# Mutating a nanobody against a hemerythrin-like protein

A phenylalanine on one of the target's helices marked the site, and all three CDR loops of the starting nanobody reached it. The target was the hemerythrin-like domain-containing protein of Bacterioplanes sanyensis.

Target sequence: MEYNECPVLDSEAVNREHDELVRLVNQAEYEAFMGRPARRQLLQLQHYMQQHFQQENSALTALSLPLAEQHQSDHQRLLALVERAYNSGDLDEMLEILTDQLPDAIVQHIDRFDRQAVNWLKRHQHSAA

Starting nanobody: QVQLQESGGGLVQAGDSLRLSCAASGRTLSDFRVGWFRQAPGKEREFVAASAWKGKYADSVKGRFTISRNNAKNTVYLQMNSLKPEDTAVYYCVATTGFIRRGKFLASRFDYWGQGTQVTVSS

A model of the two together, with the target as the first chain:
């Protein structure tokens, strides 16, 4: 996944999280491309996603952000793709997930949900302080 | 930075076999995704083969061409069997460390290119 596929949002912290997500996807993809099962790399990716989505899900609920249910459901969709890659046992299926399905899902997620959340927090940051 | 040098091209008859070699210098190929492109006269560069966990091939060469590598010799090979006049082209060894999005081996994905070696297949 190219780093410039991720939309740049008005939050450096969120953009850094997206860059780390891309890095973890790419390290798993590299292992699979070279013929290795990428188990450790996929577990690192899954763990990172679980931790960050748990933190985001808590914030989405606590702050009543718009589209919170759909946003949280989309986190489950992304995690399911990684779990499917991990359980696959087929390097062709693993590569299809890591080079096509998951990158597309990540870009769609950022563009539809993370952008909206970042923009909403910026507009309401003064009223929350 | 990696430098790539192709060899093994030449004039052959239809049905013949030919093996191309690509020697790398400057860096080890073990860090790279490597492959072959070709360009026939008056045509665009086209993908031929890439060295993934198994070889990936253009449909026009599937079953006839085989990509392989020897990391100890820092060399990539293209074994070309059952050659046809349509295989006549300049063949380029290519390399990248970059991600191959959707498994599509576009020429723009490859940062390093050899000088090319001519393969001519007479009927």
């Amino acid at each position: 996944m190219e780093y410039n596929e991720c939309p740049v949002l008005d939050s450096e912290a969120v953009n850094r999280e997206h860059d780390e997500l891309v890095r973890l996807v790419n390290q798993a993809e590299y292992e699979a491309f070279m013929g290795r099962p990428a188990r450790r790399q996929l577990l690192q990716l899954q763990h990172y996603m679980q931790q960050h989505f748990q933190q985001e899900n808590s914030a989405l609920t606590a702050l009543s952000l718009p589209l919170a249910e759909q946003h949280q459901s989309d986190h489950q969709r992304l995690l399911a793709l990684v779990e499917r890659a991990y359980n696959s046992g087929d390097l062709d299926e693993m590569l299809e997930i890591l080079t096509d399905q998951l990158p597309d899902a990540i870009v769609q997620h950022i563009d539809r949900f993370d952008r909206q959340a970042v923009n909403w927090l910026k507009r309401h940051q003064h009223s929350a302080a | 930075q990696v430098q790539l040098q192709e060899s093994g091209g030449g004039l052959v008859q239809a049905g013949d076999s030919l093996r191309l070699s690509c020697a790398a210098s400057g860096r080890t190929l073990s860090d790279f995704r490597v492959g072959w492109f070709r360009q026939a006269p008056g045509k665009e560069r086209e993908f031929v083969a890439a060295s993934a966990w198994k070889g990936k091939y253009a449909d026009s060469v599937k079953g006839r061409f085989t990509i392989s590598r020897n990391n100890a010799k820092n060399t990539v090979y293209l074994q070309m069997n059952s050659l046809k006049p349509e295989d006549t082209a300049v063949y380029y060894c290519v390399a990248t460390t970059g991600f191959i999005r959707r498994g599509k081996f576009l020429a723009s994905r490859f940062d390093y290119w050899g000088q090319g070696t001519q393969v001519t297949v007479s009927s």

That phenylalanine, target F33, belonged to a surface that mixed nonpolar side chains with acidic ones, including target E29, D92, D100 and D104. Numbering runs sequentially along each chain and follows no antibody scheme, and residues belong to the binder unless labelled as the target's. Every structure and every effect on binding came from computation, and none was measured. Each mutant was compared with the baseline, the best design up to that point.

## 1. R to W at position 102

R102 in CDR3 formed salt bridges with target D100 and D104, and its backbone hydrogen-bonded to that of target T99. The tryptophan mutant was expected to be a weaker binder and was set aside. W102 kept a backbone bond to target T99 but lay against target D92, L95 and E96, hydrogen-bonding to the aspartate. W53 lost its hold on target D92, and S30 its bond to target Y30. The new contacts probably did not repay these losses and the missing charge.

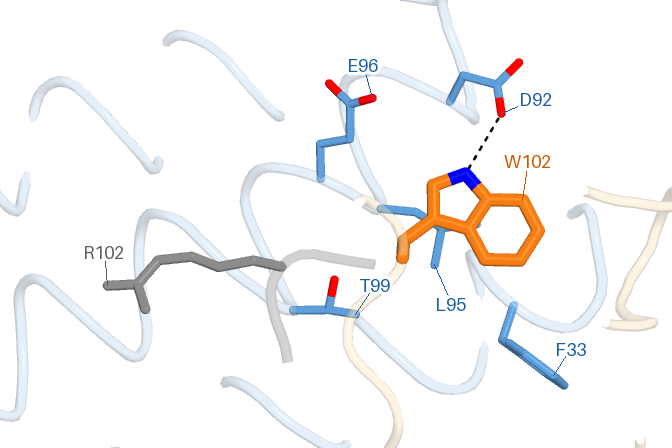
R to W at position 102, with the old binder laid onto the new pose, the old side chain in gray, the new one in orange, and target F33, D92, L95, E96 and T99 in blue. Dashes in these pictures mark polar contacts in a single prediction; the description keeps to bonds found in a majority of the models.

## 2. R to M at position 33

The binder's R33, in CDR1, paired with target E29 and rested against target F33. With methionine there, the design was expected to be a much weaker binder, so arginine stayed. M33 still touched the ring but made no salt bridge. I100 gained contacts with target E29 and F33, while F99 lost target E29 and T99. Methionine seemed to replace the nonpolar stem of arginine while leaving the work of its charged tip undone.

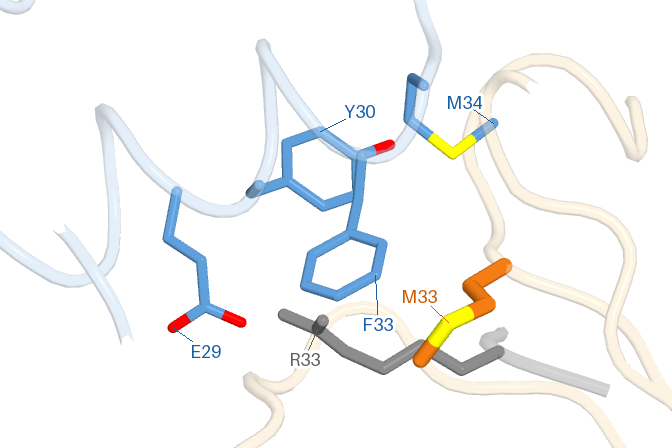
R to M at position 33, with target E29, Y30, F33 and M34.

## 3. G to L at position 103

G103 in CDR3 only grazed target T99. The leucine mutant was expected to be a stronger binder and became the baseline. L103 lay against target F33, L95 and T99, and no contact was lost elsewhere. The likely gain came from covering nonpolar surface that glycine, having no side chain, had left open.

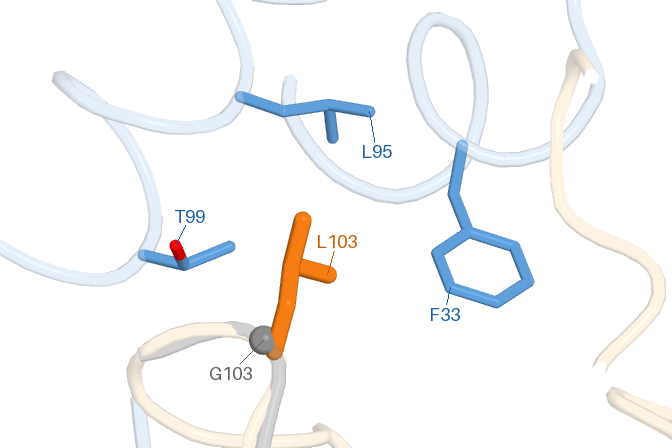
G to L at position 103, with target F33, L95 and T99.

## 4. F to H at position 105

F105 in CDR3 leaned against target F33. Histidine was expected to make a much weaker binder, and the mutation was dropped. The mutant could not be placed reliably on the target, so its contacts offered no explanation. A smaller, more polar ring may have been a poor partner for the target's phenylalanine.

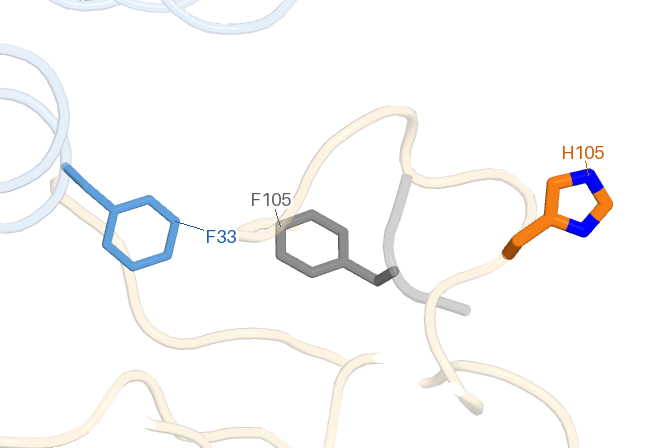
F to H at position 105, with the mutant laid onto the earlier design's pose beside target F33.

## 5. R to L at position 101

R101 in CDR3 lay along target E5 and P103, formed salt bridges with target E5 and D104, and hydrogen-bonded to the backbone of target T99 and D100. This mutant was expected to be a much weaker binder, leaving the baseline as it was. No trustworthy bound arrangement emerged. Leucine can supply neither a charge nor side-chain hydrogen bonds, which plausibly accounted for the loss.

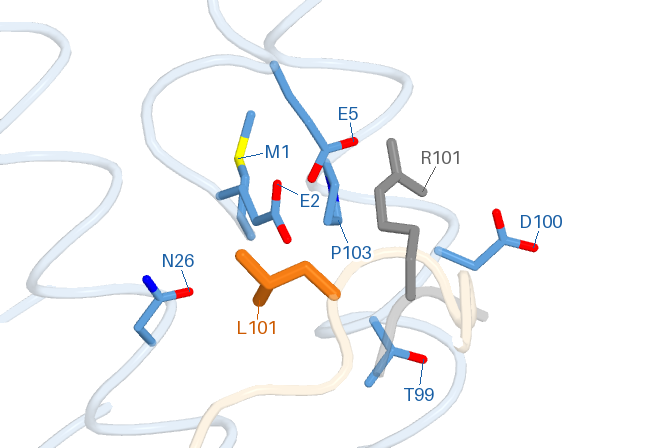
R to L at position 101, with target residues including E5, T99, D100 and P103.

## 6. F to L at position 99

The ring of F99 in CDR3 touched target M1, N26, E29 and T99. A weaker binder was expected from the change to leucine, and F99 was retained. L99 reached target M1, E2 and N26 but no longer met target E29 or T99. The smaller side chain apparently could not span the same stretch of surface.

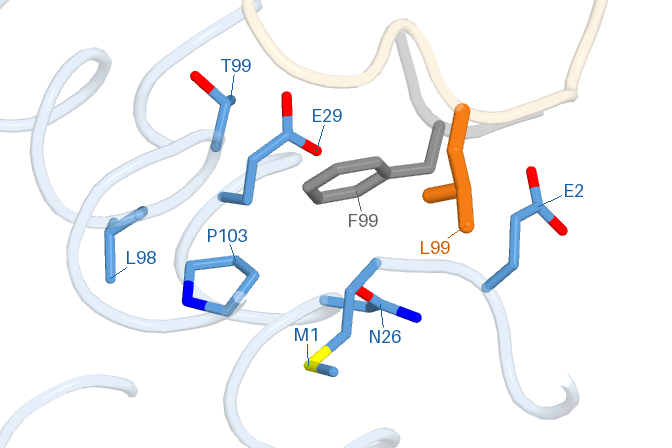
F to L at position 99, with target residues including M1, E2, N26, E29 and T99.

## 7. W to G at position 53

W53 in CDR2 sat against target L91 and D92, hydrogen-bonded to the latter, and shared a backbone hydrogen bond with target F33. The glycine mutant was expected to be a stronger binder, and G53 joined L103 in the baseline. The backbone bond survived, K54 gained a salt bridge with target D90, and I100 reached target F33, although F99 lost target N26. Removing the bulky ring may have let other residues settle more favorably against the target.

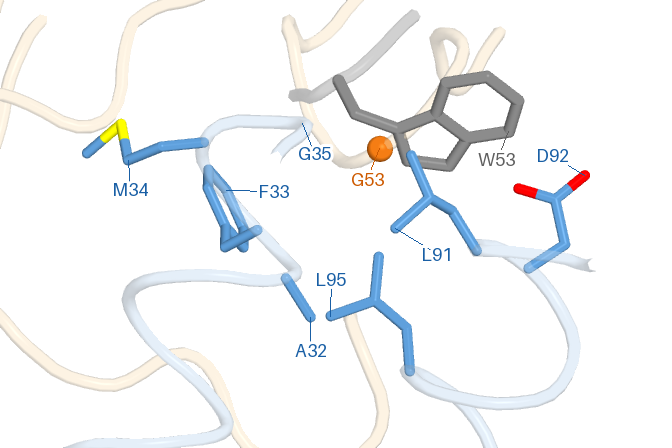
W to G at position 53, with target residues including F33, G35, L91 and D92.

## 8. R to L at position 101, with G53 present

In the new baseline, R101 paired with target E5, D100 and D104, touched target P103 and bonded to the backbone of target T99. The leucine mutant was again expected to be a much weaker binder and was discarded. This time it could be placed, and L101 touched only target E2. R102 picked up a salt bridge with target E5 but lost its backbone-to-backbone bond with target T99. The neighboring arginine seemed unable to stand in for R101.

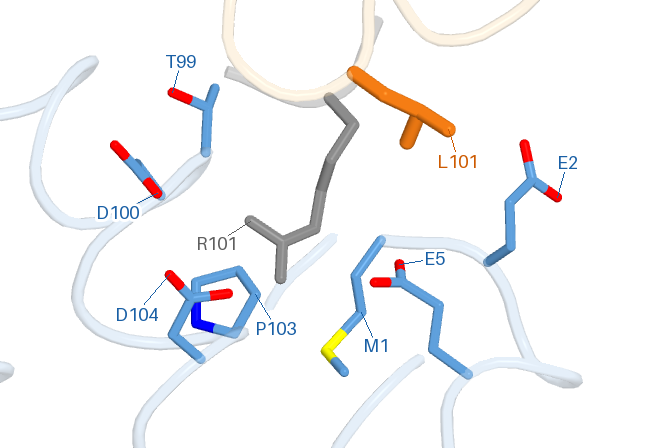
R to L at position 101, with target residues including E2, E5, D100 and D104.

## 9. G to F at position 53

G53 met the target only through its backbone bond to target F33. With phenylalanine, the design was expected to be a weaker binder, so glycine remained. F53 kept that bond and added contacts with target G35, L91 and D92. However, K54 lost target D90 and I100 lost target F33, reversing the gains that had come with glycine. Those interactions were probably worth more than the ring's own.

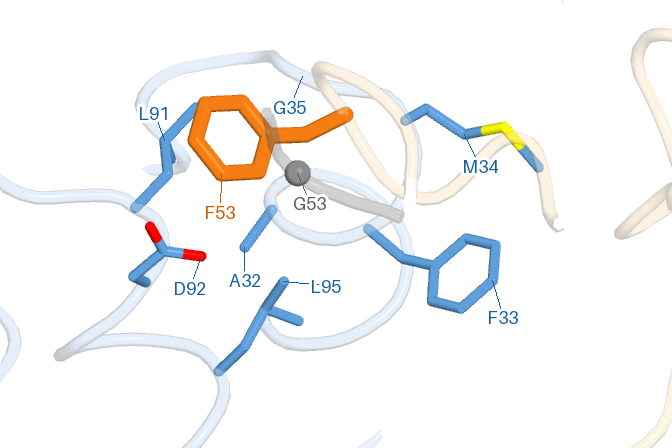
G to F at position 53, with target residues including F33, G35, L91 and D92.

## 10. F to I at position 32

F32 in CDR1 made only glancing contact with target M34. The isoleucine mutant was expected to bind about as well as the baseline and was not adopted. I32 brushed the same methionine just as lightly, suggesting that neither side chain contributed much to the interface.

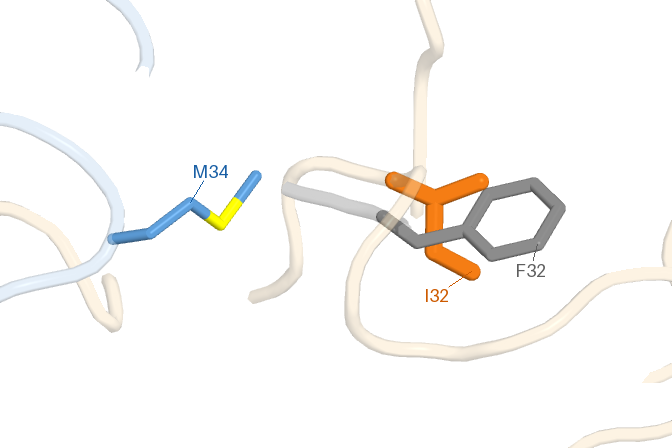
F to I at position 32, with target M34.

## 11. G to L at position 53

The baseline's G53 offered a backbone bond to target F33 and no side chain. Leucine was expected to give a much weaker binder and was not kept. L53 preserved the bond and touched target L91, D92 and L95, but K54 parted from target D90 and L103 from target T99. Bulk here again appeared to displace other residues, and the disturbance of L103 may have added to the cost.

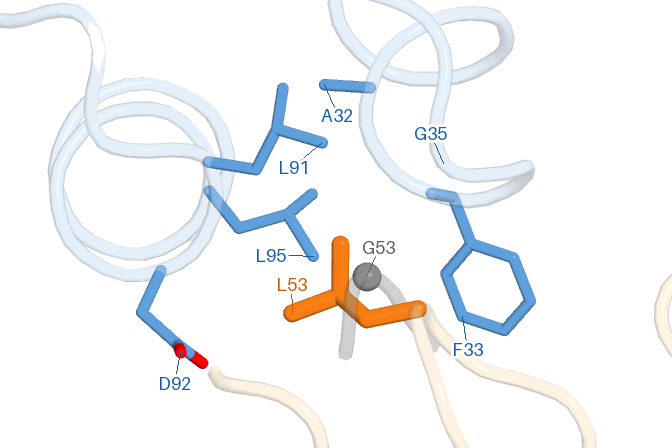
G to L at position 53, with target residues including F33, L91, D92 and L95.

## 12. G to I at position 53

Isoleucine, which branches next to the backbone, replaced the glycine bonded to target F33. The mutant was expected to be a weaker binder, and G53 stayed. I53 made the same contacts as leucine had, and K54 again lost target D90, but L103 held on to target T99. That difference might explain why the penalty was smaller than for leucine.

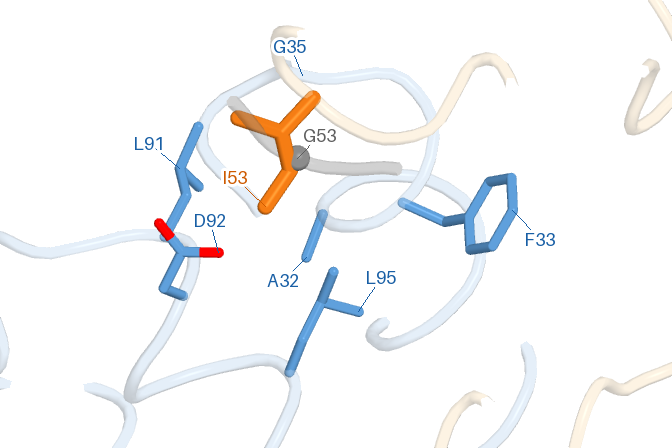
G to I at position 53, with target residues including F33, L91, D92 and L95.

## 13. K to Y at position 56

K56 in CDR2 formed a salt bridge with target D92. A much weaker binder was expected with tyrosine, and the baseline stood. Y56 only skimmed target D92 and L95, and no other contacts changed. The loss most likely came from removing the charge pair, which the neutral ring replaced with very little.

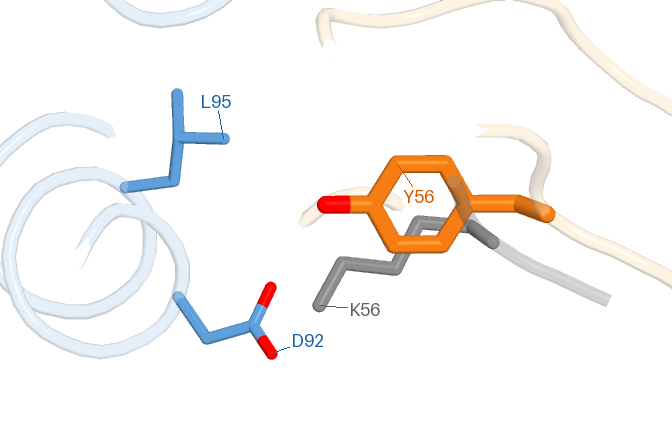
K to Y at position 56, with target D92 and L95.

## 14. A to I at position 52

The methyl group of A52 in CDR2 rested against target F33. The isoleucine mutant was expected to be a much weaker binder and was rejected. I52 touched target F33 and L95, but L103 and F105 both lost the target's ring, and K54 lost target D90. The larger side chain seemed to crowd out the CDR3 residues that shared this surface.

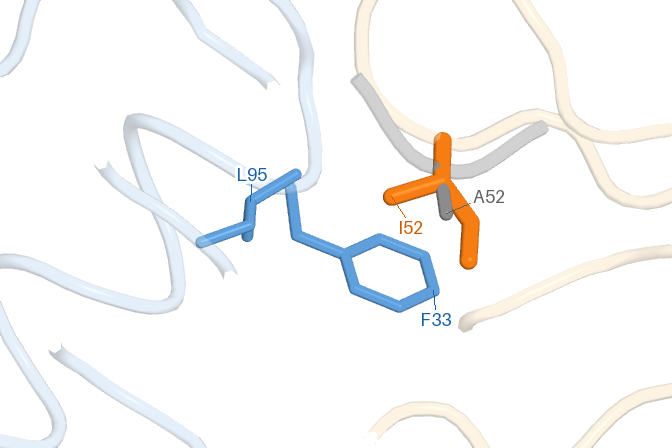
A to I at position 52, with target F33 and L95.

## 15. A to Q at position 52

Glutamine, long and polar, took the place of the alanine beside target F33. This design was expected to be a weaker binder, so A52 was kept. Q52 touched target F33 and L95 without dislodging L103 or F105, but the salt bridges from K54 to target D90 and from K56 to target D92 disappeared. Both replacements suggested that there was little room at position 52.

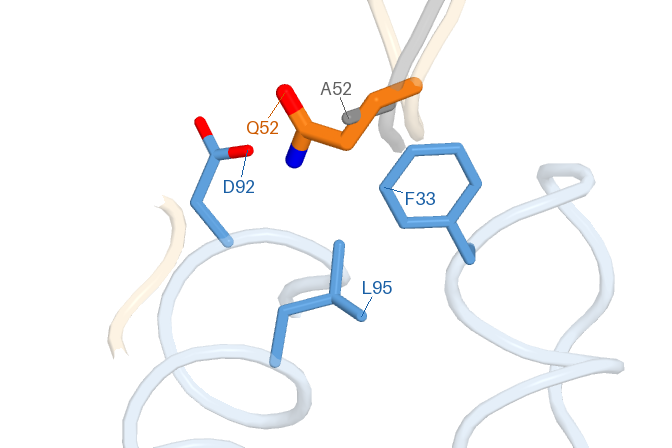
A to Q at position 52, with target F33, D92 and L95.

## 16. R to Y at position 101

R101 engaged target E5, D100 and D104 through its charge, and also met target P103 and the backbone of target T99. With tyrosine, the nanobody was expected to be a much weaker binder, and arginine stayed. Y101 lay against target M1 and E2 instead. F99 lost target M1 and T99, and R102 lost its backbone bond to target T99, despite new contacts for K54 and F99 elsewhere. As with leucine, the missing positive charge was the likely cause.

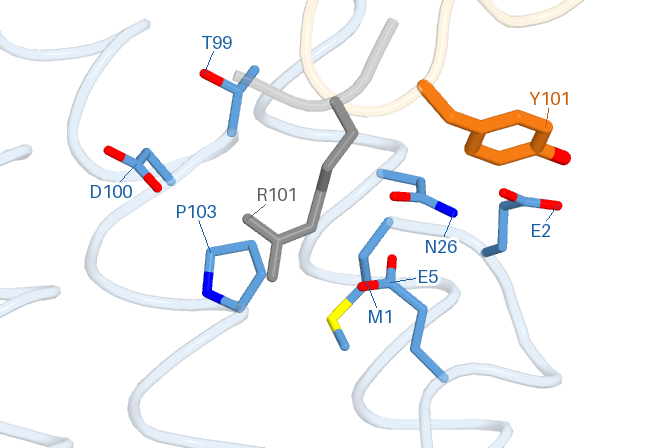
R to Y at position 101, with target residues including M1, E2, E5, T99 and D100.

## 17. F to R at position 99

In this baseline, F99 touched target M1, E29 and T99. The arginine mutant was expected to be a comparable binder and was not carried forward. R99 formed a salt bridge with target E2, bonded to the backbone of target M1 and lay against target N26, while R101 gained contact with target M1. These polar interactions apparently made up for the lost ring, as leucine's contacts had not.

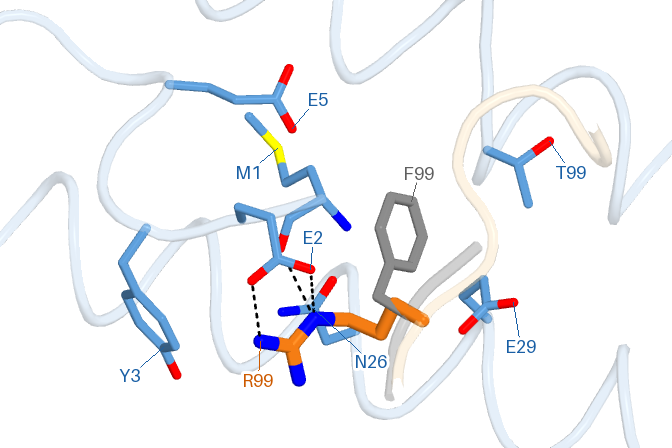
F to R at position 99, with target residues including M1, E2, N26, E29 and T99.

## 18. S to R at position 30

S30 in CDR1 hydrogen-bonded to target Y30 through its backbone. Binding was expected to be essentially unchanged with arginine, and the baseline kept serine. R30 made the same bond and added nothing, probably because this contact did not involve the binder's side chain.

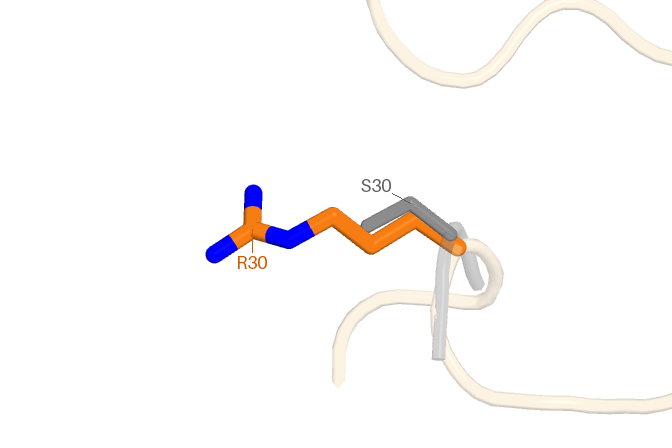
S to R at position 30, with no target residue near enough to be drawn.

## The final design

The best design was mutant 7, which carried G to L at position 103 and W to G at position 53. It was expected to be a much stronger binder than the starting nanobody, and its interface was predicted with confidence.

Final nanobody: QVQLQESGGGLVQAGDSLRLSCAASGRTLSDFRVGWFRQAPGKEREFVAASAGKGKYADSVKGRFTISRNNAKNTVYLQMNSLKPEDTAVYYCVATTGFIRRLKFLASRFDYWGQGTQVTVSS

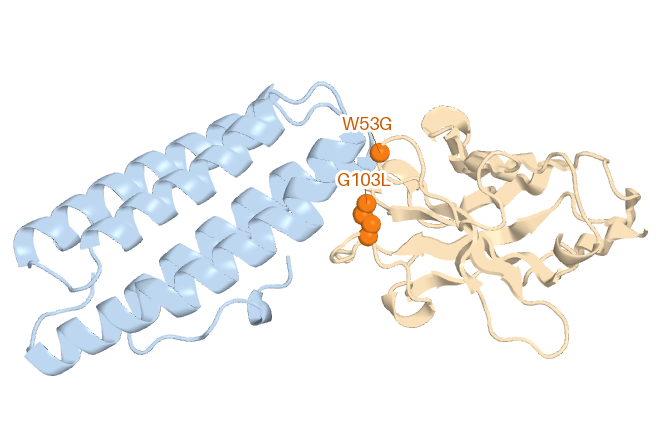
The whole final complex, with the target in pale blue, the binder in pale orange and the mutated positions 53 and 103 as orange spheres.

## What this target wants from a binder

The predictions favored a close nonpolar enclosure of target F33, built from A52, I100, L103, F105 and the stem of R33. Leucine did better than glycine at position 103, and phenylalanine far better than histidine at 105. On the CDR2 side, they favored small residues: alanine at 52 and glycine at 53. Larger side chains there made contacts of their own but cost others elsewhere.

Around that center, the predictions favored positive charges facing the target's acids: R101 at target E5, D100 and D104, R33 at target E29, K56 at target D92 and, with a smaller penalty on replacement, R102 at target D100 and D104. The pairing of K54 with target D90 accompanied the best design, though K54 itself was never mutated. Position 99 accepted either phenylalanine or arginine, and positions 30 and 32 were indifferent to the mutations tried. The changes to avoid, by these predictions, were neutral replacements for the paired charges, bulk at 52 or 53, leucine at 99 and a polar ring at 105.